User: The site on this archaeal ribosomal RNA large subunit methyltransferase E mixes charged side chains with greasy ones, across helices and loops. How does a nanobody satisfy both?

Target sequence: MRKHRVLGDHFYKRAKKLGYLSRAAFKLEDIQRKFRVIRKGVTVLDLGAAPGGWTQVSLGYVGKHGKVISVDLSPVKVDAPNLVKIQADITSPETIEKIKKHAEKVDVVLSDAAPHLSGIWEYDIVKHMELAEAAYNIACKLLSPGGNIVIKLFEGGEEVQAFITKVRRRFRRVSIYRTKATRKHSREMYLIGIGYSP

Starting nanobody: QVQLVESGGGSVQAGGSLRLSCAASGSISSFDAVGWYRQAPGKQRELVAAIISDYIKIYADFVKGRFTISRDNAKNTVYLQMNSLKPEDTAVYYCKALQPIGEGSDEDKEYWGQGTQVTVSS

Folding the sequences together gives this model.
Amino acid sequence: MRKHRVLGDHFYKRAKKLGYLSRAAFKLEDIQRKFRVIRKGVTVLDLGAAPGGWTQVSLGYVGKHGKVISVDLSPVKVDAPNLVKIQADITSPETIEKIKKHAEKVDVVLSDAAPHLSGIWEYDIVKHMELAEAAYNIACKLLSPGGNIVIKLFEGGEEVQAFITKVRRRFRRVSIYRTKATRKHSREMYLIGIGYSP
Amino acid sequence: QVQLVESGGGSVQAGGSLRLSCAASGSISSFDAVGWYRQAPGKQRELVAAIISDYIKIYADFVKGRFTISRDNAKNTVYLQMNSLKPEDTAVYYCKALQPIGEGSDEDKEYWGQGTQVTVSS
Repeated sequence: MRKHRVLGDHFYKRAKKLGYLSRAAFKLEDIQRKFRVIRKGVTVLDLGAAPGGWTQVSLGYVGKHGKVISVDLSPVKVDAPNLVKIQADITSPETIEKIKKHAEKVDVVLSDAAPHLSGIWEYDIVKHMELAEAAYNIACKLLSPGGNIVIKLFEGGEEVQAFITKVRRRFRRVSIYRTKATRKHSREMYLIGIGYSP
Repeated sequence: QVQLVESGGGSVQAGGSLRLSCAASGSISSFDAVGWYRQAPGKQRELVAAIISDYIKIYADFVKGRFTISRDNAKNTVYLQMNSLKPEDTAVYYCKALQPIGEGSDEDKEYWGQGTQVTVSS
């Protein structure tokens, strides 16, 4: 019986029918179906997790024997026996130690973190990059060899290209992906890193 | 032929508690997902809480830690414990369950209860 795949699909479809799915949940589902970043039984670190769209999808794919650690300043509105919720700022240096109390290493690092936007693109892109860099820093310290990342980015500018180039050096494959759930006019994209080489 | 019957509703003062029950006429272990919804007069029906795959619990934002969903397979019942009730919690509460149609099917049959009234007075 192929419990891992069936359980993950089953959870997503049940949550959708109950009306609790968000656009964020659809984005991770799309990424997972294309790239298979989460396997059954692994430990997932979900950065910028609130209110919980990616947390709930991750719980479906890791199954009862996997683990999800969610990190956000705001409450995560999902509960499960294999979910650890940490209230913390992903840009804070203390956050890595808080995560380490629950896992020495993780197999997948996810970040859908976004700042409060000013509406001024030049300023907002700097804020987005700050969060992406913080997520990557955490990944470099906590991701197991062979592990995977998904990090939200926004298209544009030399800083984004430099970041992508930096990440390419540490992963067997890196892809830039716009999900089917991404709004039509959005510059939103996702960096997918497969096979971490510390 | 599966029916869901809600009970435990009623009138209570603000700050009070109620426990809603959703009893299934068939085995509740055959349902992969069960949720509670509410509908106040003039408003759309909205999700309150759900339990999925026996262990994943999801709560609407307005719950703010006041309600707890649980499932008792031996009693064939899903519960919603409602604490610190507020007048804005006044609504008809409905149980919804999803049952797989067949072996390996991605499709489900939906079952709704008839609802139970919860009234919270100031």

Expert: It has to balance charge pairing against nonpolar fit. The structures and binding outcomes here are predicted by a model, not measured. Numbering is sequential along each chain, with no antibody scheme. The baseline is the best design so far.

User: In the binder's CDR2, Ser53 grazes target His10 and Ile58 rests on target Tyr20. Would leucine in place of Ser53 with aspartate in place of Ile58 improve on the start?

Expert: No, it's a predicted setback, with no reliable pose. Putting charge against an aromatic ring may be costly, but either substitution could be responsible.

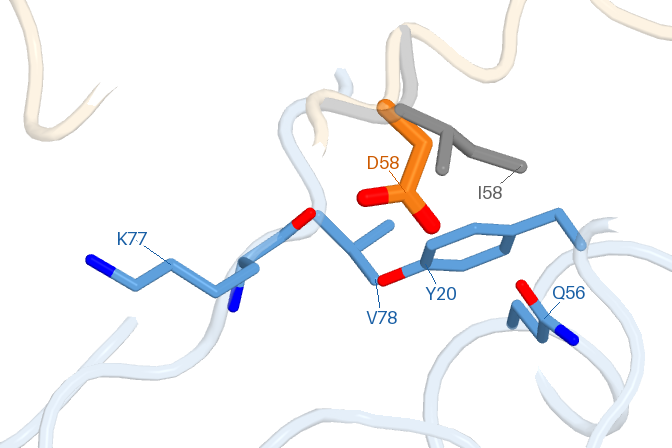
Aspartate in place of Ile58, overlaid on the earlier pose near Tyr20 and Val78, with the old side chain gray, the new orange and target residues blue. The close-ups each come from a single predicted structure, whose polar contacts are dashed; only those that persist from model to model count as bonds in the text.

User: Would you expect methionine in place of Pro100, a CDR3 residue brushing target Arg14, to help engagement?

Expert: No, it should hinder it. The model cannot place this design confidently, and so faint a contact doesn't explain why.

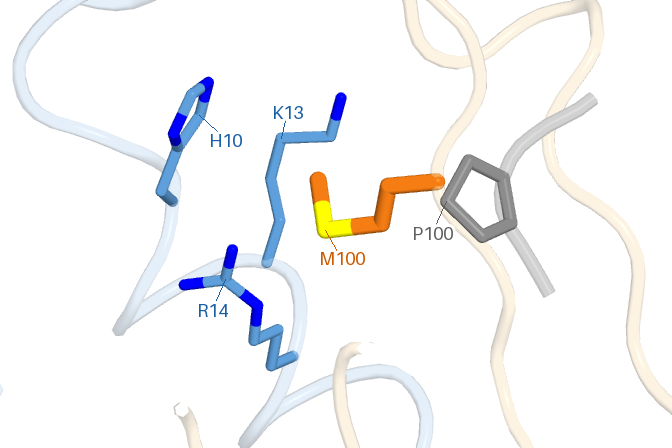
Methionine in place of Pro100, near target Arg14.

User: I'm tempted to drop leucine in place of Ile58, the residue on target Tyr20. Would I miss a better binder?

Expert: Yes, predicted binding is far better, and this becomes the baseline. Leu58 keeps Tyr20 and adds target Gln56 and Val78. The binder's framework also closes in: Trp36's backbone hydrogen-bonds to Tyr20, Tyr37 packs against that residue, and Leu47 meets target Gly19. Branching farther from the backbone probably lets leucine fit more snugly.

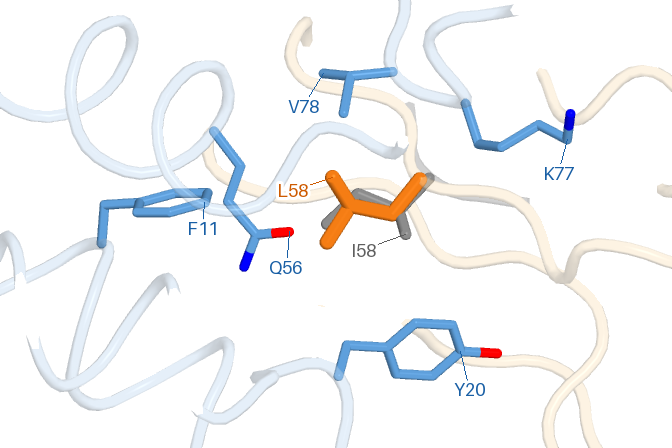
Leucine in place of Ile58, with target Tyr20, Gln56 and Val78.

User: Binder Asp108 forms salt bridges with target Arg14 and Lys17. Would swapping to tryptophan in place of Asp108 be an improvement?

Expert: No, the prediction is worse. Trp108 lies against target Lys13 and Arg14, and binder Gly104 gains a backbone hydrogen bond to target Arg5. The bulky ring apparently fails to repay the lost contacts, notably with Lys17.

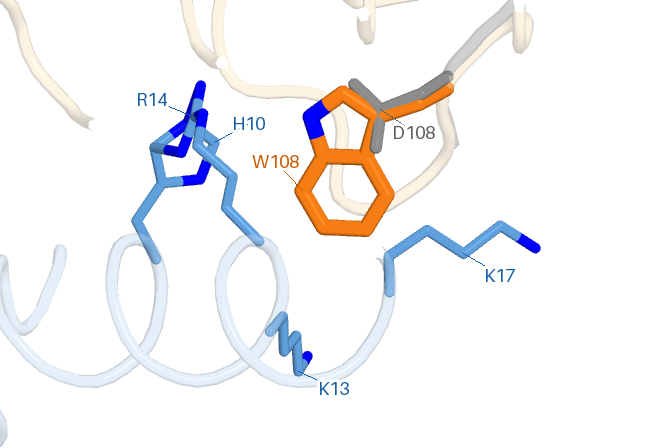
Tryptophan in place of Asp108, with target Lys13, Arg14 and Lys17.

User: Binder Ile52 nestles among target Phe11, Arg14, Ala15 and Leu18. Should arginine in place of Ile52 help?

Expert: No, it should hinder engagement severely, and no dependable pose emerges. A long, positive side chain probably suits neither this greasy patch nor the neighboring Arg14.

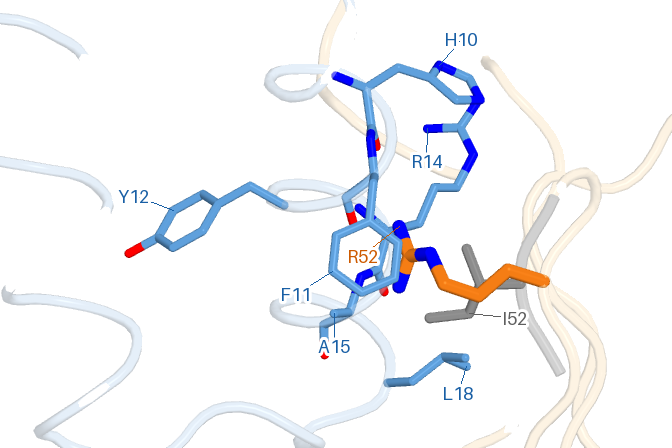
Arginine in place of Ile52, overlaid on the earlier pose by target Phe11, Arg14 and Leu18.

User: Binder Leu58 touches target Tyr20, Gln56 and Val78, while binder Leu98 touches Arg14, Lys17 and Leu18. Would I miss anything by dropping isoleucine in place of Leu58 with serine in place of Leu98?

Expert: No, predicted binding declines sharply. Ile58 retains only Tyr20, Ser98 has no lasting contact, and binder Trp36 and Tyr37 let go of Tyr20. Both substitutions shed nonpolar contact, so both may contribute.

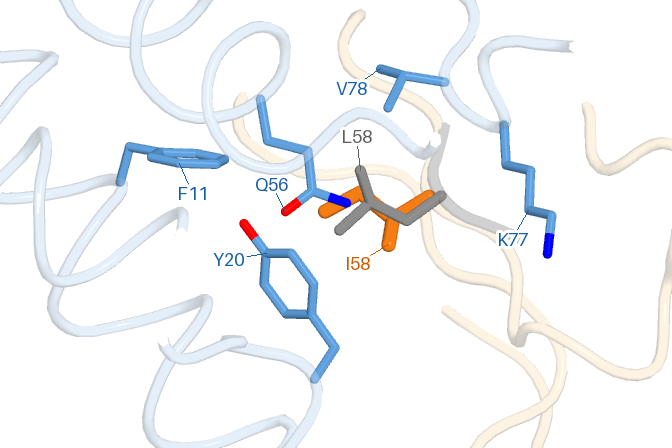
Isoleucine in place of Leu58, with target Tyr20, Gln56 and Val78.

User: Binder Tyr55 touches target Pro81 and hydrogen-bonds to Lys64's backbone; binder Asp106 pairs with Lys13 but sits near Asp9. Would tryptophan in place of Tyr55 with asparagine in place of Asp106 beat the baseline?

Expert: No, it's a computed setback. Trp55 spreads onto target Leu59, Gly63 and Ala80 but loses the hydrogen bond. Asn106 trades the salt bridge for a hydrogen bond to target Arg5. Either lost polar contact might outweigh the extra packing.

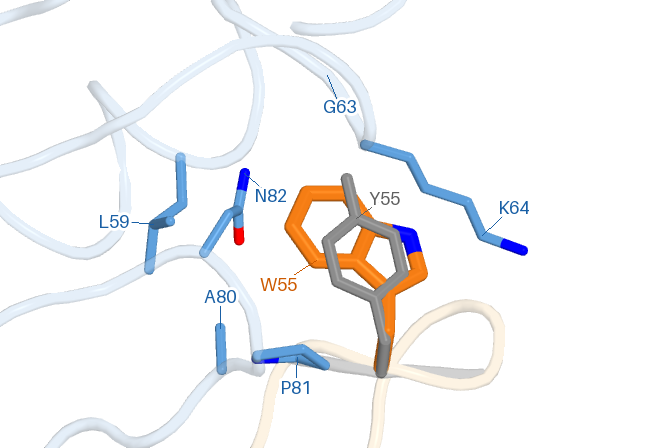
Tryptophan in place of Tyr55, with target Leu59, Lys64 and Pro81.

User: Binder Gly35 skims target Leu18, and binder Ile56 sits on Phe11 and Leu59. Would you expect glutamine in place of Gly35 with threonine in place of Ile56 to help?

Expert: No, predicted engagement is far poorer, without a trustworthy pose. Glutamine may crowd Leu18, or threonine may be too small and polar for its greasy partners.

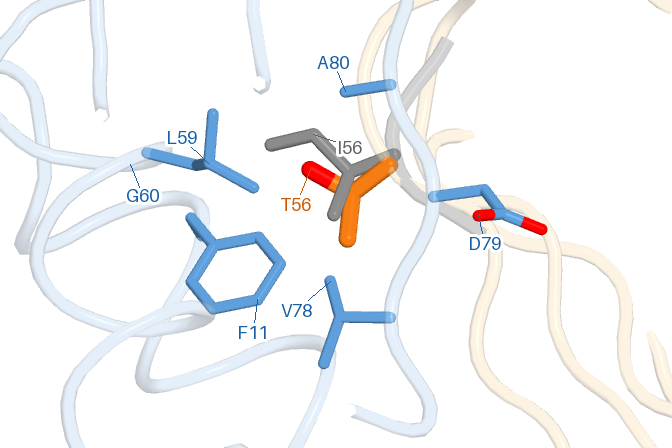
Threonine in place of Ile56, overlaid on the earlier pose by target Phe11 and Leu59.

User: Binder Leu58 spans target Tyr20, Gln56 and Val78, and binder Ser105 grazes Arg14. Would dropping tyrosine in place of Leu58 with alanine in place of Ser105 cost me a better binder?

Expert: No, modelled binding falls steeply. Ala105 gains contacts from target His10 to Lys17, but Tyr58 reaches only Tyr20, and the framework contacts that came with leucine disappear. The ring may be too large, though it isn't tested alone.

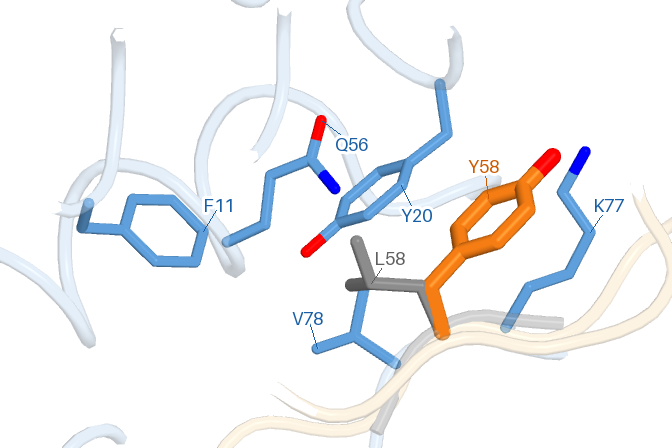
Tyrosine in place of Leu58, with target Tyr20, Gln56 and Val78.

User: Binder Asp32 hydrogen-bonds to target His10 and pairs with Arg14; binder Ala50 touches Tyr20. Would asparagine in place of Asp32 with tyrosine in place of Ala50 be an upgrade?

Expert: No, it's a large predicted setback, with no convincing pose. Asparagine gives up the charge and tyrosine may collide with Tyr20, but their effects can't be separated.

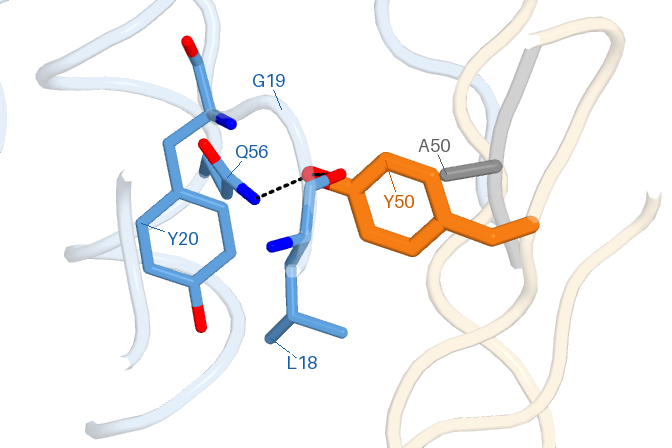
Tyrosine in place of Ala50, near target Leu18 and Tyr20.

User: Binder Lys57 rests on target Asp79, their backbones hydrogen-bonded, and binder Asp108 pairs with Arg14 and Lys17. Should methionine in place of Lys57 with valine in place of Asp108 help?

Expert: Yes, it should, and both enter the baseline. Met57 preserves the Asp79 contacts, while Val108 packs against Arg14 and Lys17. Binder Tyr55 adds target Gly63, and binder Asp106 adds a backbone hydrogen bond to Arg14. Compact valine may suit the hydrocarbon stems of those basic residues better than tryptophan does, but the credit belongs to the pair.

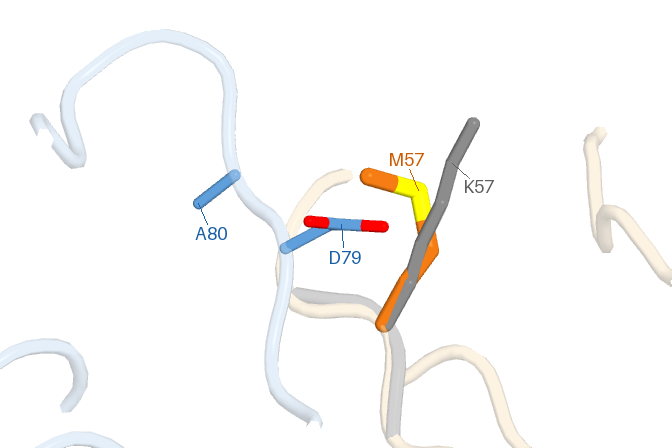
Methionine in place of Lys57, with target Asp79 and Ala80.

User: On this baseline, Ile52 still contacts target Phe11, Arg14, Ala15 and Leu18. Would I lose out by skipping arginine in place of Ile52?

Expert: No, predicted binding again declines steeply, with no settled pose. The same charge mismatch is the likely cause.

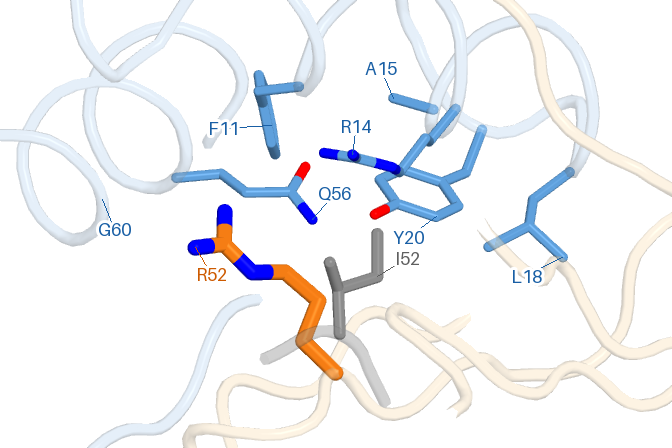
Arginine in place of Ile52, among target Phe11, Arg14, Ala15 and Leu18.

User: Binder Glu103 has no stable partner, and Ser105 brushes target Arg14. Would proline in place of Glu103 with phenylalanine in place of Ser105 improve things?

Expert: No, it's a lateral change in the prediction, so the baseline stays. Pro103 stays free. Phe105's backbone hydrogen-bonds to Arg14 while binder Asp106 loses its own such bond, plausibly an even trade.

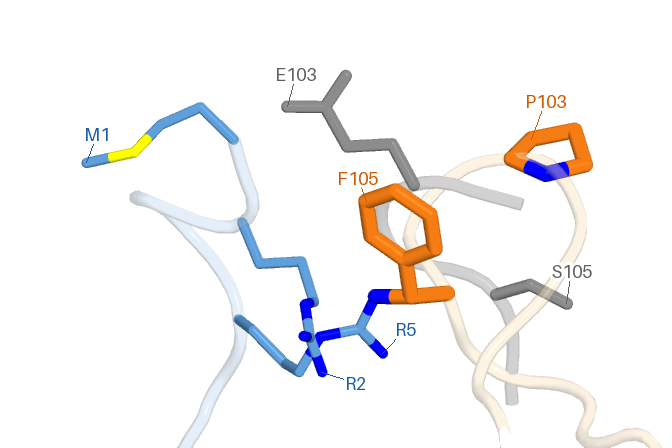
Phenylalanine in place of Ser105 and proline in place of Glu103, with target Met1, Arg2 and Arg5.

User: Would you expect help from arginine in place of Ile52, on the target's Phe11 patch, with phenylalanine in place of Ser105, beside Arg14?

Expert: No, engagement should suffer badly, and the pose is uncertain. Arginine alone does the same, making it the likely cause.

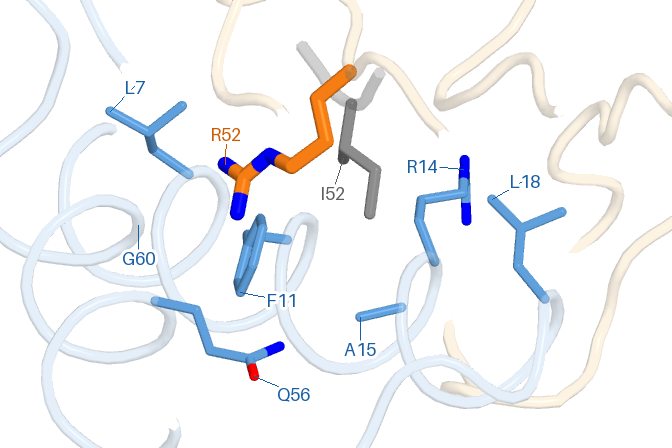
Arginine in place of Ile52, overlaid on the earlier pose by target Phe11, Arg14 and Leu18.

User: I'm tempted to drop isoleucine in place of Leu58, which touches target Tyr20, Gln56 and Val78, with phenylalanine in place of Ser105, which skims Arg14. Would I miss a better binder?

Expert: No, computed binding declines. Phe105's backbone bonds to Arg14, but Ile58 misses Val78, and the framework contacts gained with leucine vanish. That echoes the earlier isoleucine designs, pointing to position 58.

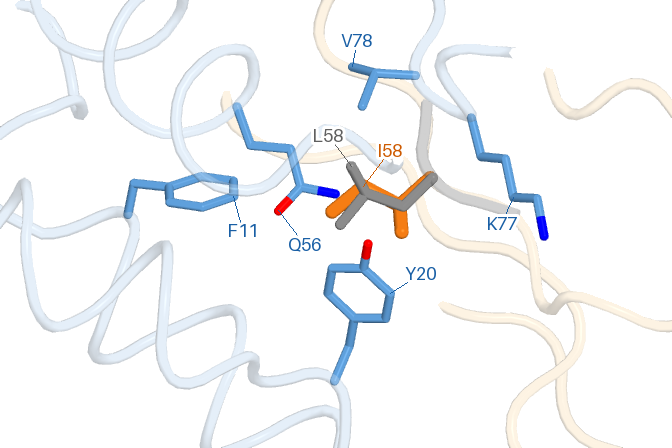
Isoleucine in place of Leu58, with target Tyr20, Gln56 and Val78.

User: Would alanine in place of Pro100, which just reaches target Arg14, improve on the baseline?

Expert: No, predicted binding is about the same. Ala100 grazes Arg14 too, though binder Asp106 loses its backbone bond there. Given the methionine result, small size may matter more than proline's ring.

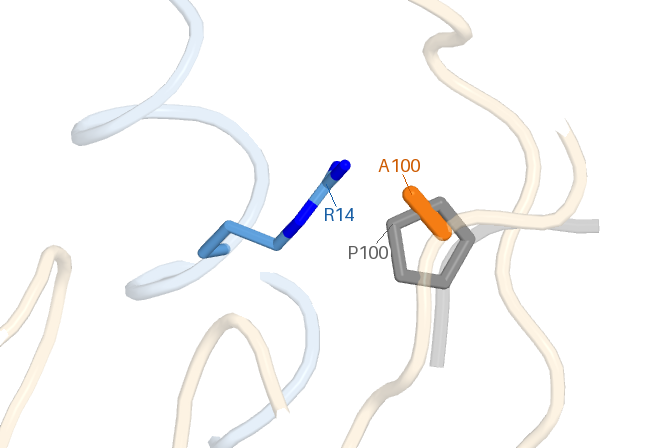
Alanine in place of Pro100, beside target Arg14.

User: Binder Ser105 brushes target Arg14; binder Asp106 pairs with Lys13 and bonds to Arg14. Should phenylalanine in place of Ser105 with glycine in place of Asp106 help?

Expert: No, it should hinder engagement. Phe105 packs against target Val6, Asp9, His10 and Lys13, but Gly106 makes only glancing contact. The design with asparagine there also loses the salt bridge and fares worse, suggesting the charge matters, although neither substitution is tested alone.

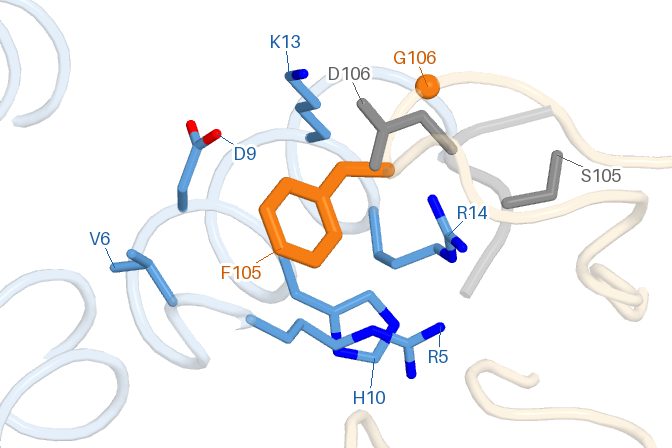
Phenylalanine in place of Ser105 and glycine in place of Asp106, with the old binder overlaid on the new pose near target His10, Lys13 and Arg14.

User: Which design comes out best?

Expert: The one carrying Met57, Leu58 and Val108. Its predicted binding is far better than the start's, with moderate confidence in the interface.

Final nanobody: QVQLVESGGGSVQAGGSLRLSCAASGSISSFDAVGWYRQAPGKQRELVAAIISDYIMLYADFVKGRFTISRDNAKNTVYLQMNSLKPEDTAVYYCKALQPIGEGSDEVKEYWGQGTQVTVSS

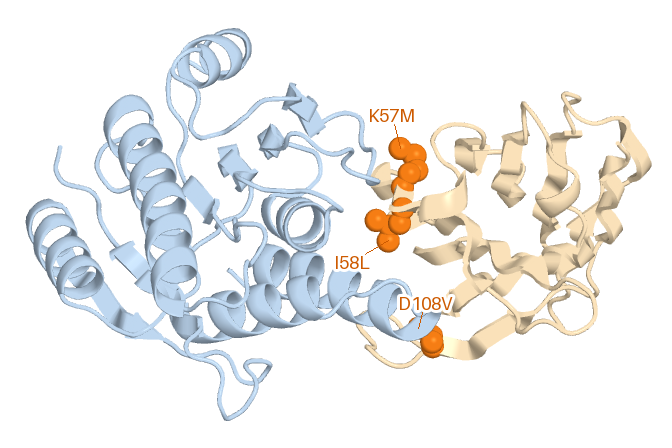
The final complex, target pale blue and binder pale orange, with side chains that differ from the start as orange spheres.

User: What does this target want from a binder?

Expert: The predictions most clearly favor leucine at binder position 58, against target Tyr20, Gln56 and Val78, and isoleucine at 52, on the Phe11 and Leu18 patch. Evidence from paired substitutions is less direct. It supports nonpolar Ile56 and Leu98, a small residue at 50, hydrogen-bonding Tyr55, and aspartates at 32 and 106 facing target Arg14 and Lys13. Met57 and Val108 are favored together, with the backbone bond to target Asp79 intact. The predictions disfavor arginine at 52, methionine at 100, tryptophan at 108, and designs that replace Leu58 and loosen the framework's hold on Tyr20.